Binder mutations against a HicB family antitoxin

A phenylalanine on a beta strand is the landmark of this site, which also takes in a neighbouring helix and loops carrying arginines and aspartates. The target is a type II toxin-antitoxin system HicB family antitoxin from unclassified Chloroflexota, possibly just one domain of it. All structures and binding changes described here were computed, and none was measured.

Target: MSNANRTAYVATYTHDDRAWIVQFRDPDLATFGRTLASAKRHARSALAVHLEVDDLVSANVDVVDDVRIPSAVADEVGRVVEQRSKVDALRSELAQATRRTAADLRRLGFSTRDVAEILGISGARVAQMDREASSS

Starting minibinder: MEEKKFIIFFEKDDKEEKEFAKKFLRKFKKTKNATVYALNPEDDTVYEVVEPDEFNELIEKLK

A model of the two together, with the target as the first chain:
Amino acid sequence: MSNANRTAYVATYTHDDRAWIVQFRDPDLATFGRTLASAKRHARSALAVHLEVDDLVSANVDVVDDVRIPSAVADEVGRVVEQRSKVDALRSELAQATRRTAADLRRLGFSTRDVAEILGISGARVAQMDREASSS
Amino acid sequence: MEEKKFIIFFEKDDKEEKEFAKKFLRKFKKTKNATVYALNPEDDTVYEVVEPDEFNELIEKLK
């Protein structure tokens, strides 16, 4: 909702002979990278050159990465990626709940050492959370 | 009908990337109406390669 003026381009990545071929459909633009990470960087650099902009982000241009996985393992890869995404979401939720609960315990007068022991986190982490809460 | 652009980036000190750049450029030889750009790794300048002799010179520099 926040930015309706963004332009999105789709970069398609296929693995061929130990490298990644990058293809945009529109514009009709291709590049490559030895690794997927470098192919993604090169895709963005190539698009920036084609569009004659210094920086895609400043030009309000997005790149959507369409990484093509061989059909023989596509379902397997998809399931792993989905599972890892679920774990990452739970980690984020836990971090938020931990910060909130630590703050609540501190307001009730529990020491940072007791908060760390109660929540099963390091004292350094509690001290970091205190610093973050104080600077808000 | 549509003009195809190949924009190639290579790092001076990455031997494997240079080797694949040569393979990629050989695949390009079969594509008509294609424009090749190459990044100069020493100053990040992008060069347009528009002539067959320039294309062959680029391939030799990657060796």
């Amino acid at each position: 909702m926040s930015n309706a003026n963004r332009t999105a381009y789709v970069a398609t990545y296929t693995h061929d002979d130990r490298a990644w071929i990058v293809q945009f459909r529109d514009p009709d633009l291709a590049t490559f990278g030895r690794t997927l990470a470098s192919a993604k960087r090169h895709a963005r650099s190539a698009l920036a050159v084609h569009l004659e902009v210094d920086d895609l982000v400043s030009a309000n241009v997005d790149v959507v990465d369409d990484v093509r996985i061989p059909s023989a393992v596509a379902d397997e890869v998809g399931r792993v990626v989905e599972q890892r995404s679920k774990v990452d979401a739970l980690r984020s939720e836990l971090a938020q709940a931990t910060r909130r609960t630590a703050a609540d315990l501190r307001r009730l007068g529990f020491s940072t050492r007791d908060v760390a022991e109660i929540l099963g986190i390091s004292g350094a982490r509690v001290a970091q959370m205190d610093r973050e809460a104080s600077s808000s | 009908m549509e003009e195809k652009k190949f924009i190639i980036f290579f790092e001076k000190d990455d031997k494997e990337e240079k080797e694949f750049a040569k393979k990629f450029l050989r695949k390009f030889k079969k594509t008509k109406n294609a424009t090749v750009y190459a990044l100069n790794p020493e100053d990040d300048t992008v060069y347009e390669v528009v002539e067959p002799d320039e294309f062959n010179e680029l391939i030799e520099k990657l060796k």

The 63-residue binder paired its first strand with the target's backbone at Asp28 and Ala30, and laid its first helix over the target's Phe32. Each design was made from the running best, initially this sequence, and compared with it. All mutations were in the binder.

Design 1 had proline in place of Lys4 and leucine in place of Phe9. The lysine had bonded to the target's Gln23 and Asp28, and the phenylalanine had rested against its His42, Ser45 and Ala46. Predicted binding was reduced, and no reliable pose emerged. Proline may have distorted the pairing strand, though the smaller leucine could also have contributed.

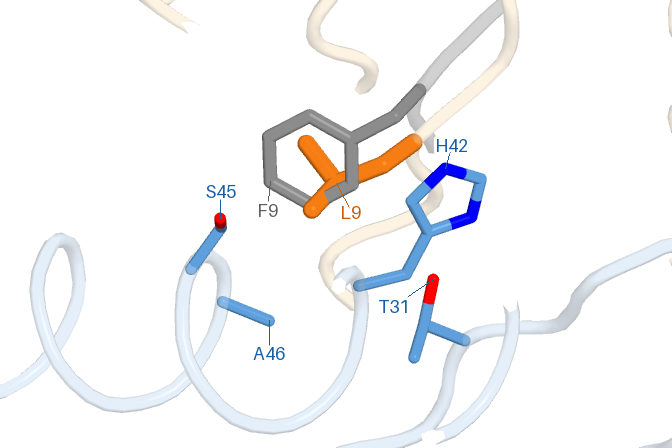
Leucine in place of Phe9 near the target's His42, Ser45 and Ala46, with the old side chain gray, the new one orange and target residues blue. In every panel, a dashed line is a polar contact in that particular model; only those that persist from model to model count as bonds in the text.

Design 2 put arginine in place of both Lys4, the salt-bridge partner of the target's Asp28, and Glu17, which grazed its Phe32, Arg34 and His42. The pair was predicted to diminish binding. The complex could not be modelled with confidence, but repulsion between the new Arg17 and the target's Arg34 was a plausible cause.

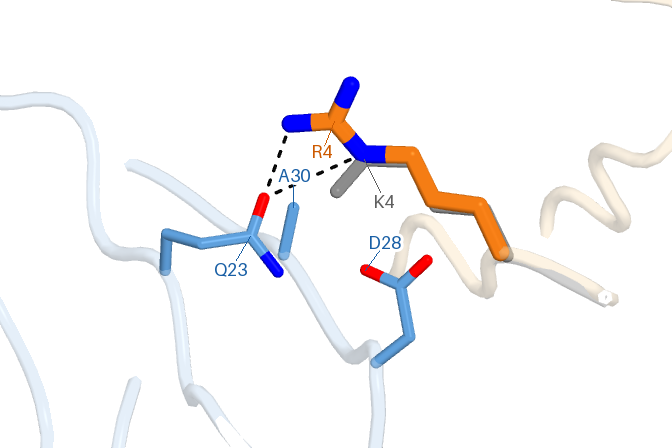
Arginine in place of Lys4 near the target's Gln23 and Asp28.

Design 3 used glutamine in place of Glu2, which brushed the target's Asp28, and arginine in place of Lys23, which formed a salt bridge with its Asp17. Predicted binding was unchanged. Gln2 settled against the target's Asp28, while Arg23 retained both the bridge and the unfavorable closeness to its Arg18.

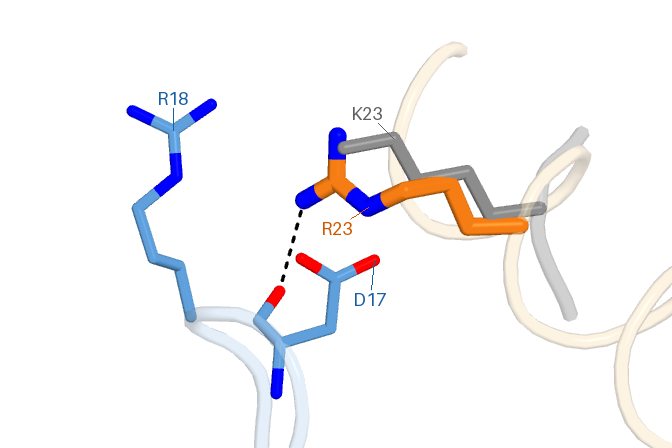
Arginine in place of Lys23 beside the target's Asp17 and Arg18.

Design 4 combined arginine in place of Lys4, partner of the target's Gln23 and Asp28, with aspartate in place of Glu17, on the fringe of its Arg34. No real change in binding was predicted. Arg4 reproduced the lysine's contacts, and the binder's Asp17 formed a salt bridge with the target's Arg34. Since Arg4 was tolerated here, Arg17 became the likelier culprit in design 2.

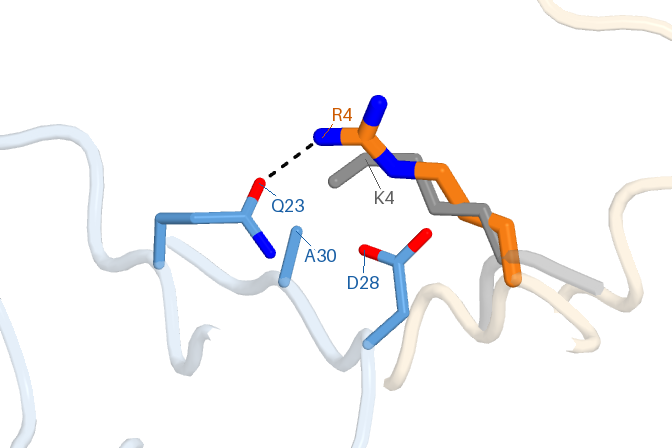
Arginine in place of Lys4 with the target's Gln23, Asp28 and Ala30.

Design 5 had lysine in place of Glu2, at the edge of the target's Asp28, and phenylalanine in place of Ile7, which lay against its Leu29, Ala46 and Val49. Predicted binding was improved, and both mutations entered the running best. Phe7 kept those neighbours and the backbone hydrogen bonds, while Lys2 only skimmed the target's Arg25. The ring probably filled the hydrophobic patch better, although the charge reversal may have helped too.

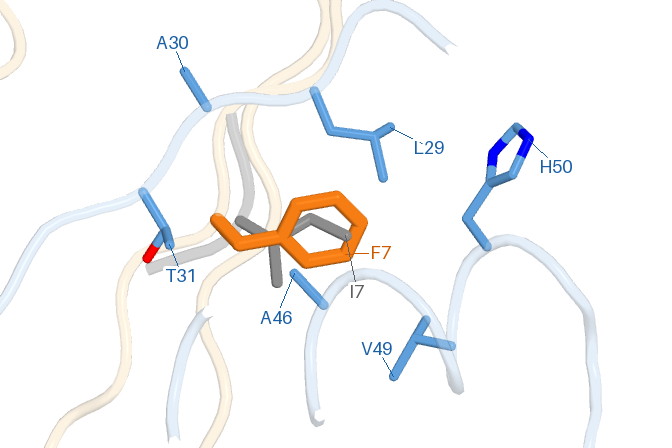
Phenylalanine in place of Ile7 among the target's Leu29, Ala46 and Val49.

Design 6 introduced tyrosine in place of Glu3, which hardly reached the target's Asp28, and histidine in place of Lys5, which hydrogen-bonded to its His50. This combination was expected to hurt binding. Tyr3 stayed peripheral, and His5 preserved the strand pairing but touched the target's His50 without a hydrogen bond. Losing that bond, along with the salt bridge from the binder's Lys4, may account for the decline.

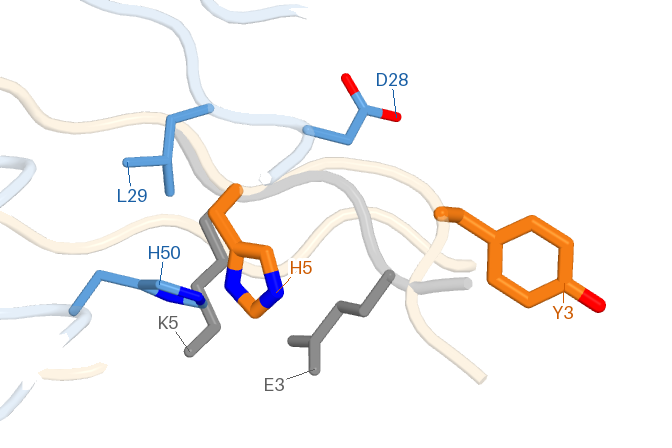
Histidine in place of Lys5 and tyrosine in place of Glu3 near the target's Asp28, Leu29 and His50.

Design 7 had asparagine in place of Asp14, which formed a salt bridge with the target's Arg34, and aspartate in place of Glu17, in faint contact nearby. Predicted binding stayed level. Asn14 made no lasting contact and the binder's Asp17 scarcely reached the arginine, suggesting that this bridge was dispensable.

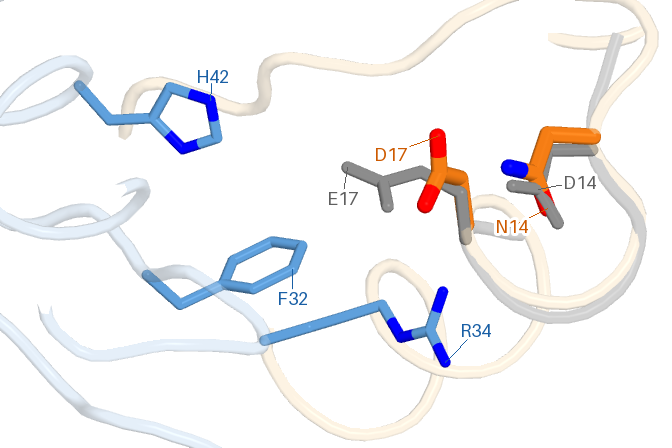
Aspartate in place of Glu17 and asparagine in place of Asp14 near the target's Phe32, Arg34 and His42.

Design 8 carried leucine in place of Phe6, which covered the target's Ala30, and phenylalanine in place of Leu39, just within reach of its Val49. These were expected neither to help nor to hurt binding. Leu6 still covered the alanine, so a ring seemed unnecessary there, and Phe39 found no regular partner.

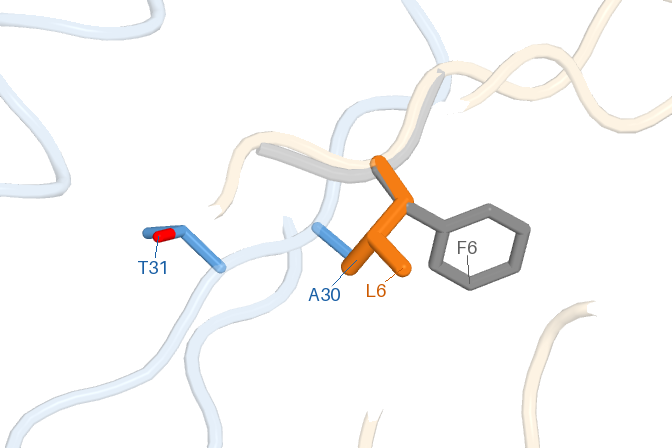
Leucine in place of Phe6 by the target's Ala30 and Thr31.

Design 9 put leucine in place of both Ile8, which leaned on the target's Phe32, and Phe9, which spanned its His42, Ser45 and Ala46. Binding was predicted to diminish. Leu8 held on to the target's Phe32, but Leu9 reached only its His42. Poorer coverage of the helix was the likely cost, though the mutations were not separated.

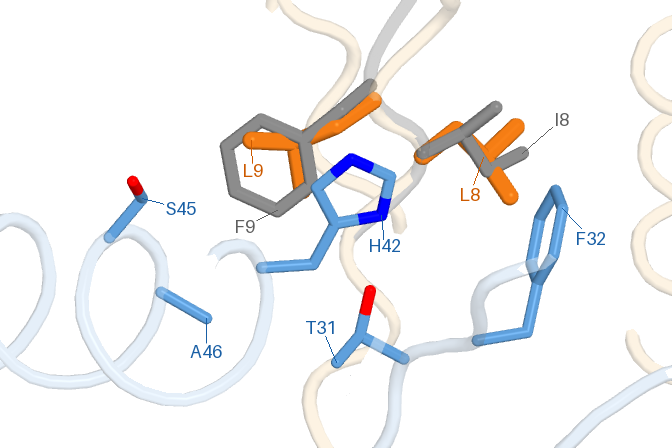
Leucine in place of Phe9 and Ile8 near the target's Phe32, His42, Ser45 and Ala46.

Design 10 had leucine in place of Lys5, the hydrogen-bond partner of the target's His50, and tryptophan in place of Phe7, which occupied its Leu29, Ala46 and Val49 patch. Predicted binding was reduced, with no trustworthy pose to inspect. Leucine's side chain cannot form a hydrogen bond and tryptophan may have been too bulky, so either could have been responsible.

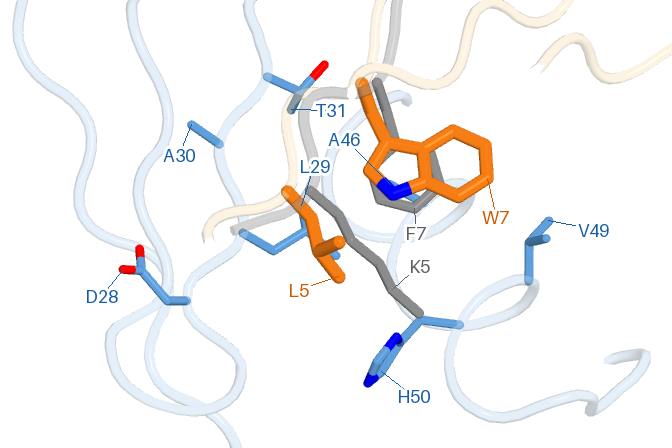
Tryptophan in place of Phe7 and leucine in place of Lys5 near the target's Leu29, Ala46, Val49 and His50.

Design 11 used serine in place of Glu11, which glanced off the target's His42, and leucine in place of Phe20, then touching its Arg18, Ala19, Phe32 and Arg34. Predicted binding was unchanged. Ser11 fell out of contact and Leu20 kept only the target's Phe32, so the ring's wider reach apparently added little.

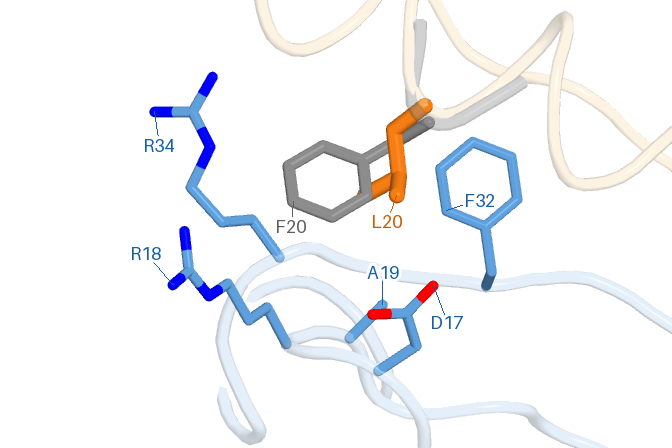
Leucine in place of Phe20 near the target's Arg18, Ala19, Phe32 and Arg34.

Design 12 had leucine in place of Ala21, which faced the target's Phe32, and tyrosine in place of Phe24, which lay across its Ile21, Ala30, Thr31 and Phe32. Modelled binding remained about the same. Both new residues touched the target's Phe32, and Tyr24 also kept its Ile21, suggesting room for larger side chains without benefit from them.

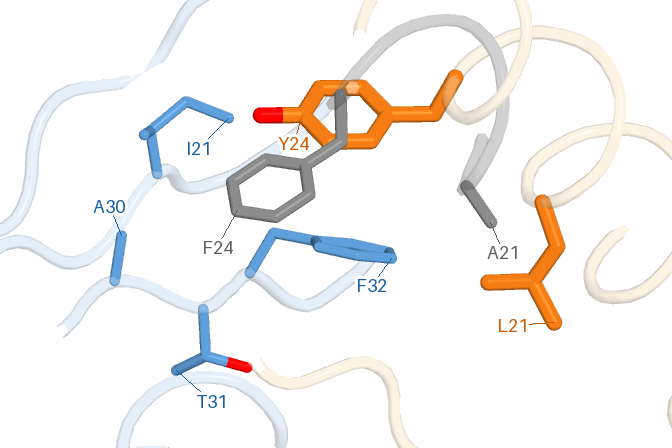
Tyrosine in place of Phe24 and leucine in place of Ala21 by the target's Ile21 and Phe32.

Design 13 brought glutamate in place of Lys4, paired with the target's Asp28, and histidine in place of Phe9, seated on its His42, Ser45 and Ala46. Together they were expected to hurt binding. Glu4 set a negative charge beside the aspartate. His9 hydrogen-bonded to the target's Thr31 and His42 backbone but left its Ser45 and Ala46. Repulsion and lost packing were both plausible causes.

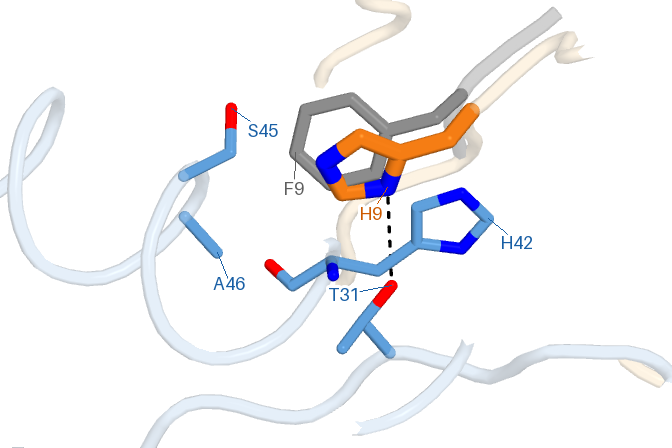
Histidine in place of Phe9 with the target's Thr31, His42, Ser45 and Ala46.

Design 14 had tyrosine in place of Phe20, which contacted the target's Arg18, Ala19, Phe32 and Arg34, and leucine in place of Phe28, which touched its Ile21. The prediction was for unchanged binding. Tyr20 exchanged the arginines for the target's Asp17 and Ile21, while Leu28 lost contact, so the target's Phe32 again looked like the constant partner at position 20.

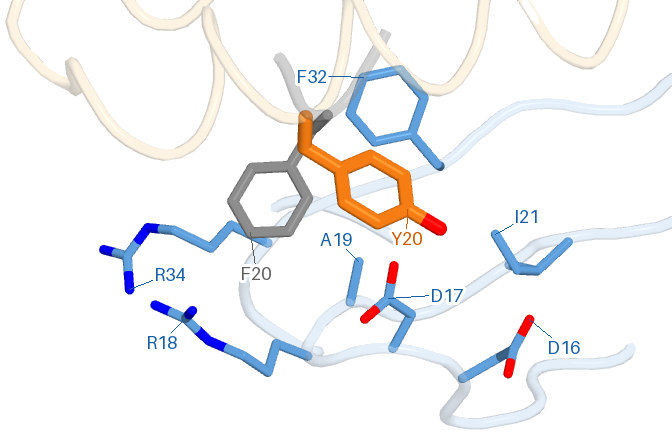
Tyrosine in place of Phe20 near the target's Asp17, Ala19, Ile21 and Phe32.

Design 15 put isoleucine in place of both Phe7, on the target's Leu29, Ala46 and Val49, and Phe20, on its Phe32 and adjacent residues. Predicted binding was reduced. Ile7 had the same neighbours as the ring, and Ile20 retained the target's Ala19, Phe32 and Arg34. Read alongside design 5, this pointed to looser filling at position 7.

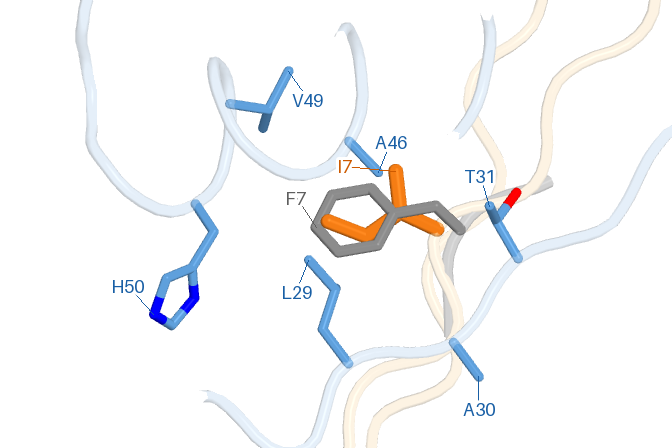
Isoleucine in place of Phe7 among the target's Leu29, Ala46 and Val49.

Design 16 paired isoleucine in place of Phe20, which touched the target's Arg18, Ala19, Phe32 and Arg34, with valine in place of Leu62, which had no stable contact. They were predicted to boost binding greatly, and both were kept. Ile20 sat on the target's Phe32 and Arg34, Val62 stayed off the interface, and the binder's Glu11 gained contacts with the target's Ser38 and His42. The binder may have reseated slightly, but the contacts did not explain so large a gain, and neither mutation was tested alone.

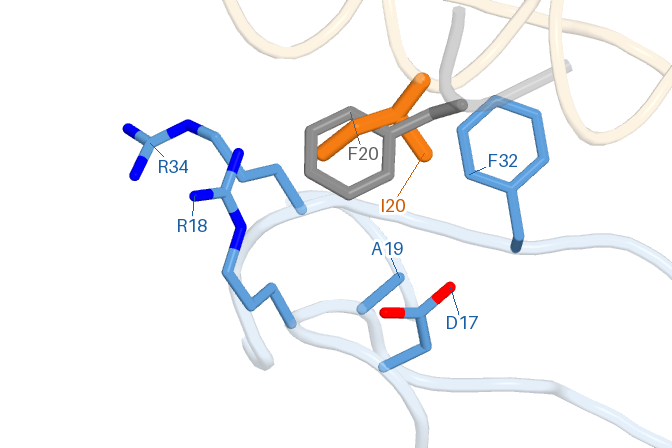
Isoleucine in place of Phe20 beside the target's Phe32 and Arg34.

Design 16 was the overall best, with a confidently modelled interface and predicted binding far above the start. It carried Lys2, Phe7, Ile20 and Val62.

Final sequence: MKEKKFFIFFEKDDKEEKEIAKKFLRKFKKTKNATVYALNPEDDTVYEVVEPDEFNELIEKVK

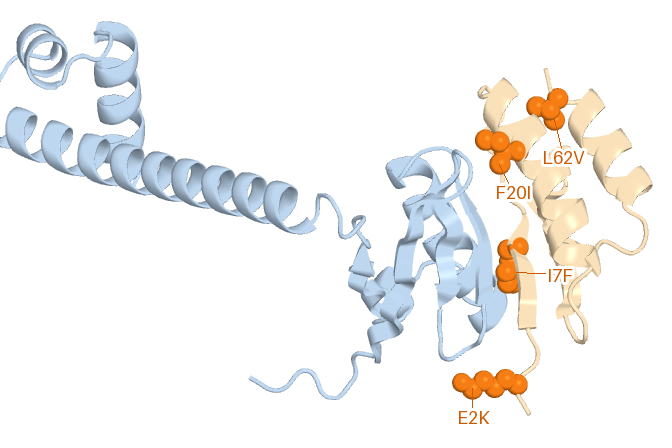
The final complex, with the target pale blue, the binder pale orange and side chains that differ from the start as orange spheres.

The predictions favored a binder strand paired with the target's backbone from Asp28 to Thr31, with phenylalanines at binder positions 7 and 9 against the target's helix. They favored lysine or arginine at binder position 4 beside the target's Asp28, and lysine at position 5 for its His50. The target's Phe32 was best enclosed by hydrophobic binder residues at 8, 20, 21 and 24, with no need for a ring at 20. Acidic binder residues at 11, 14 and 17 suited the target's Arg34, Arg41 and His42, although single contacts there seemed expendable.

Since mutations always came in pairs, the warnings are inferences. The predictions argued against proline or glutamate at binder position 4, histidine or leucine at 5 and 9, isoleucine or tryptophan at 7, and arginine at 17.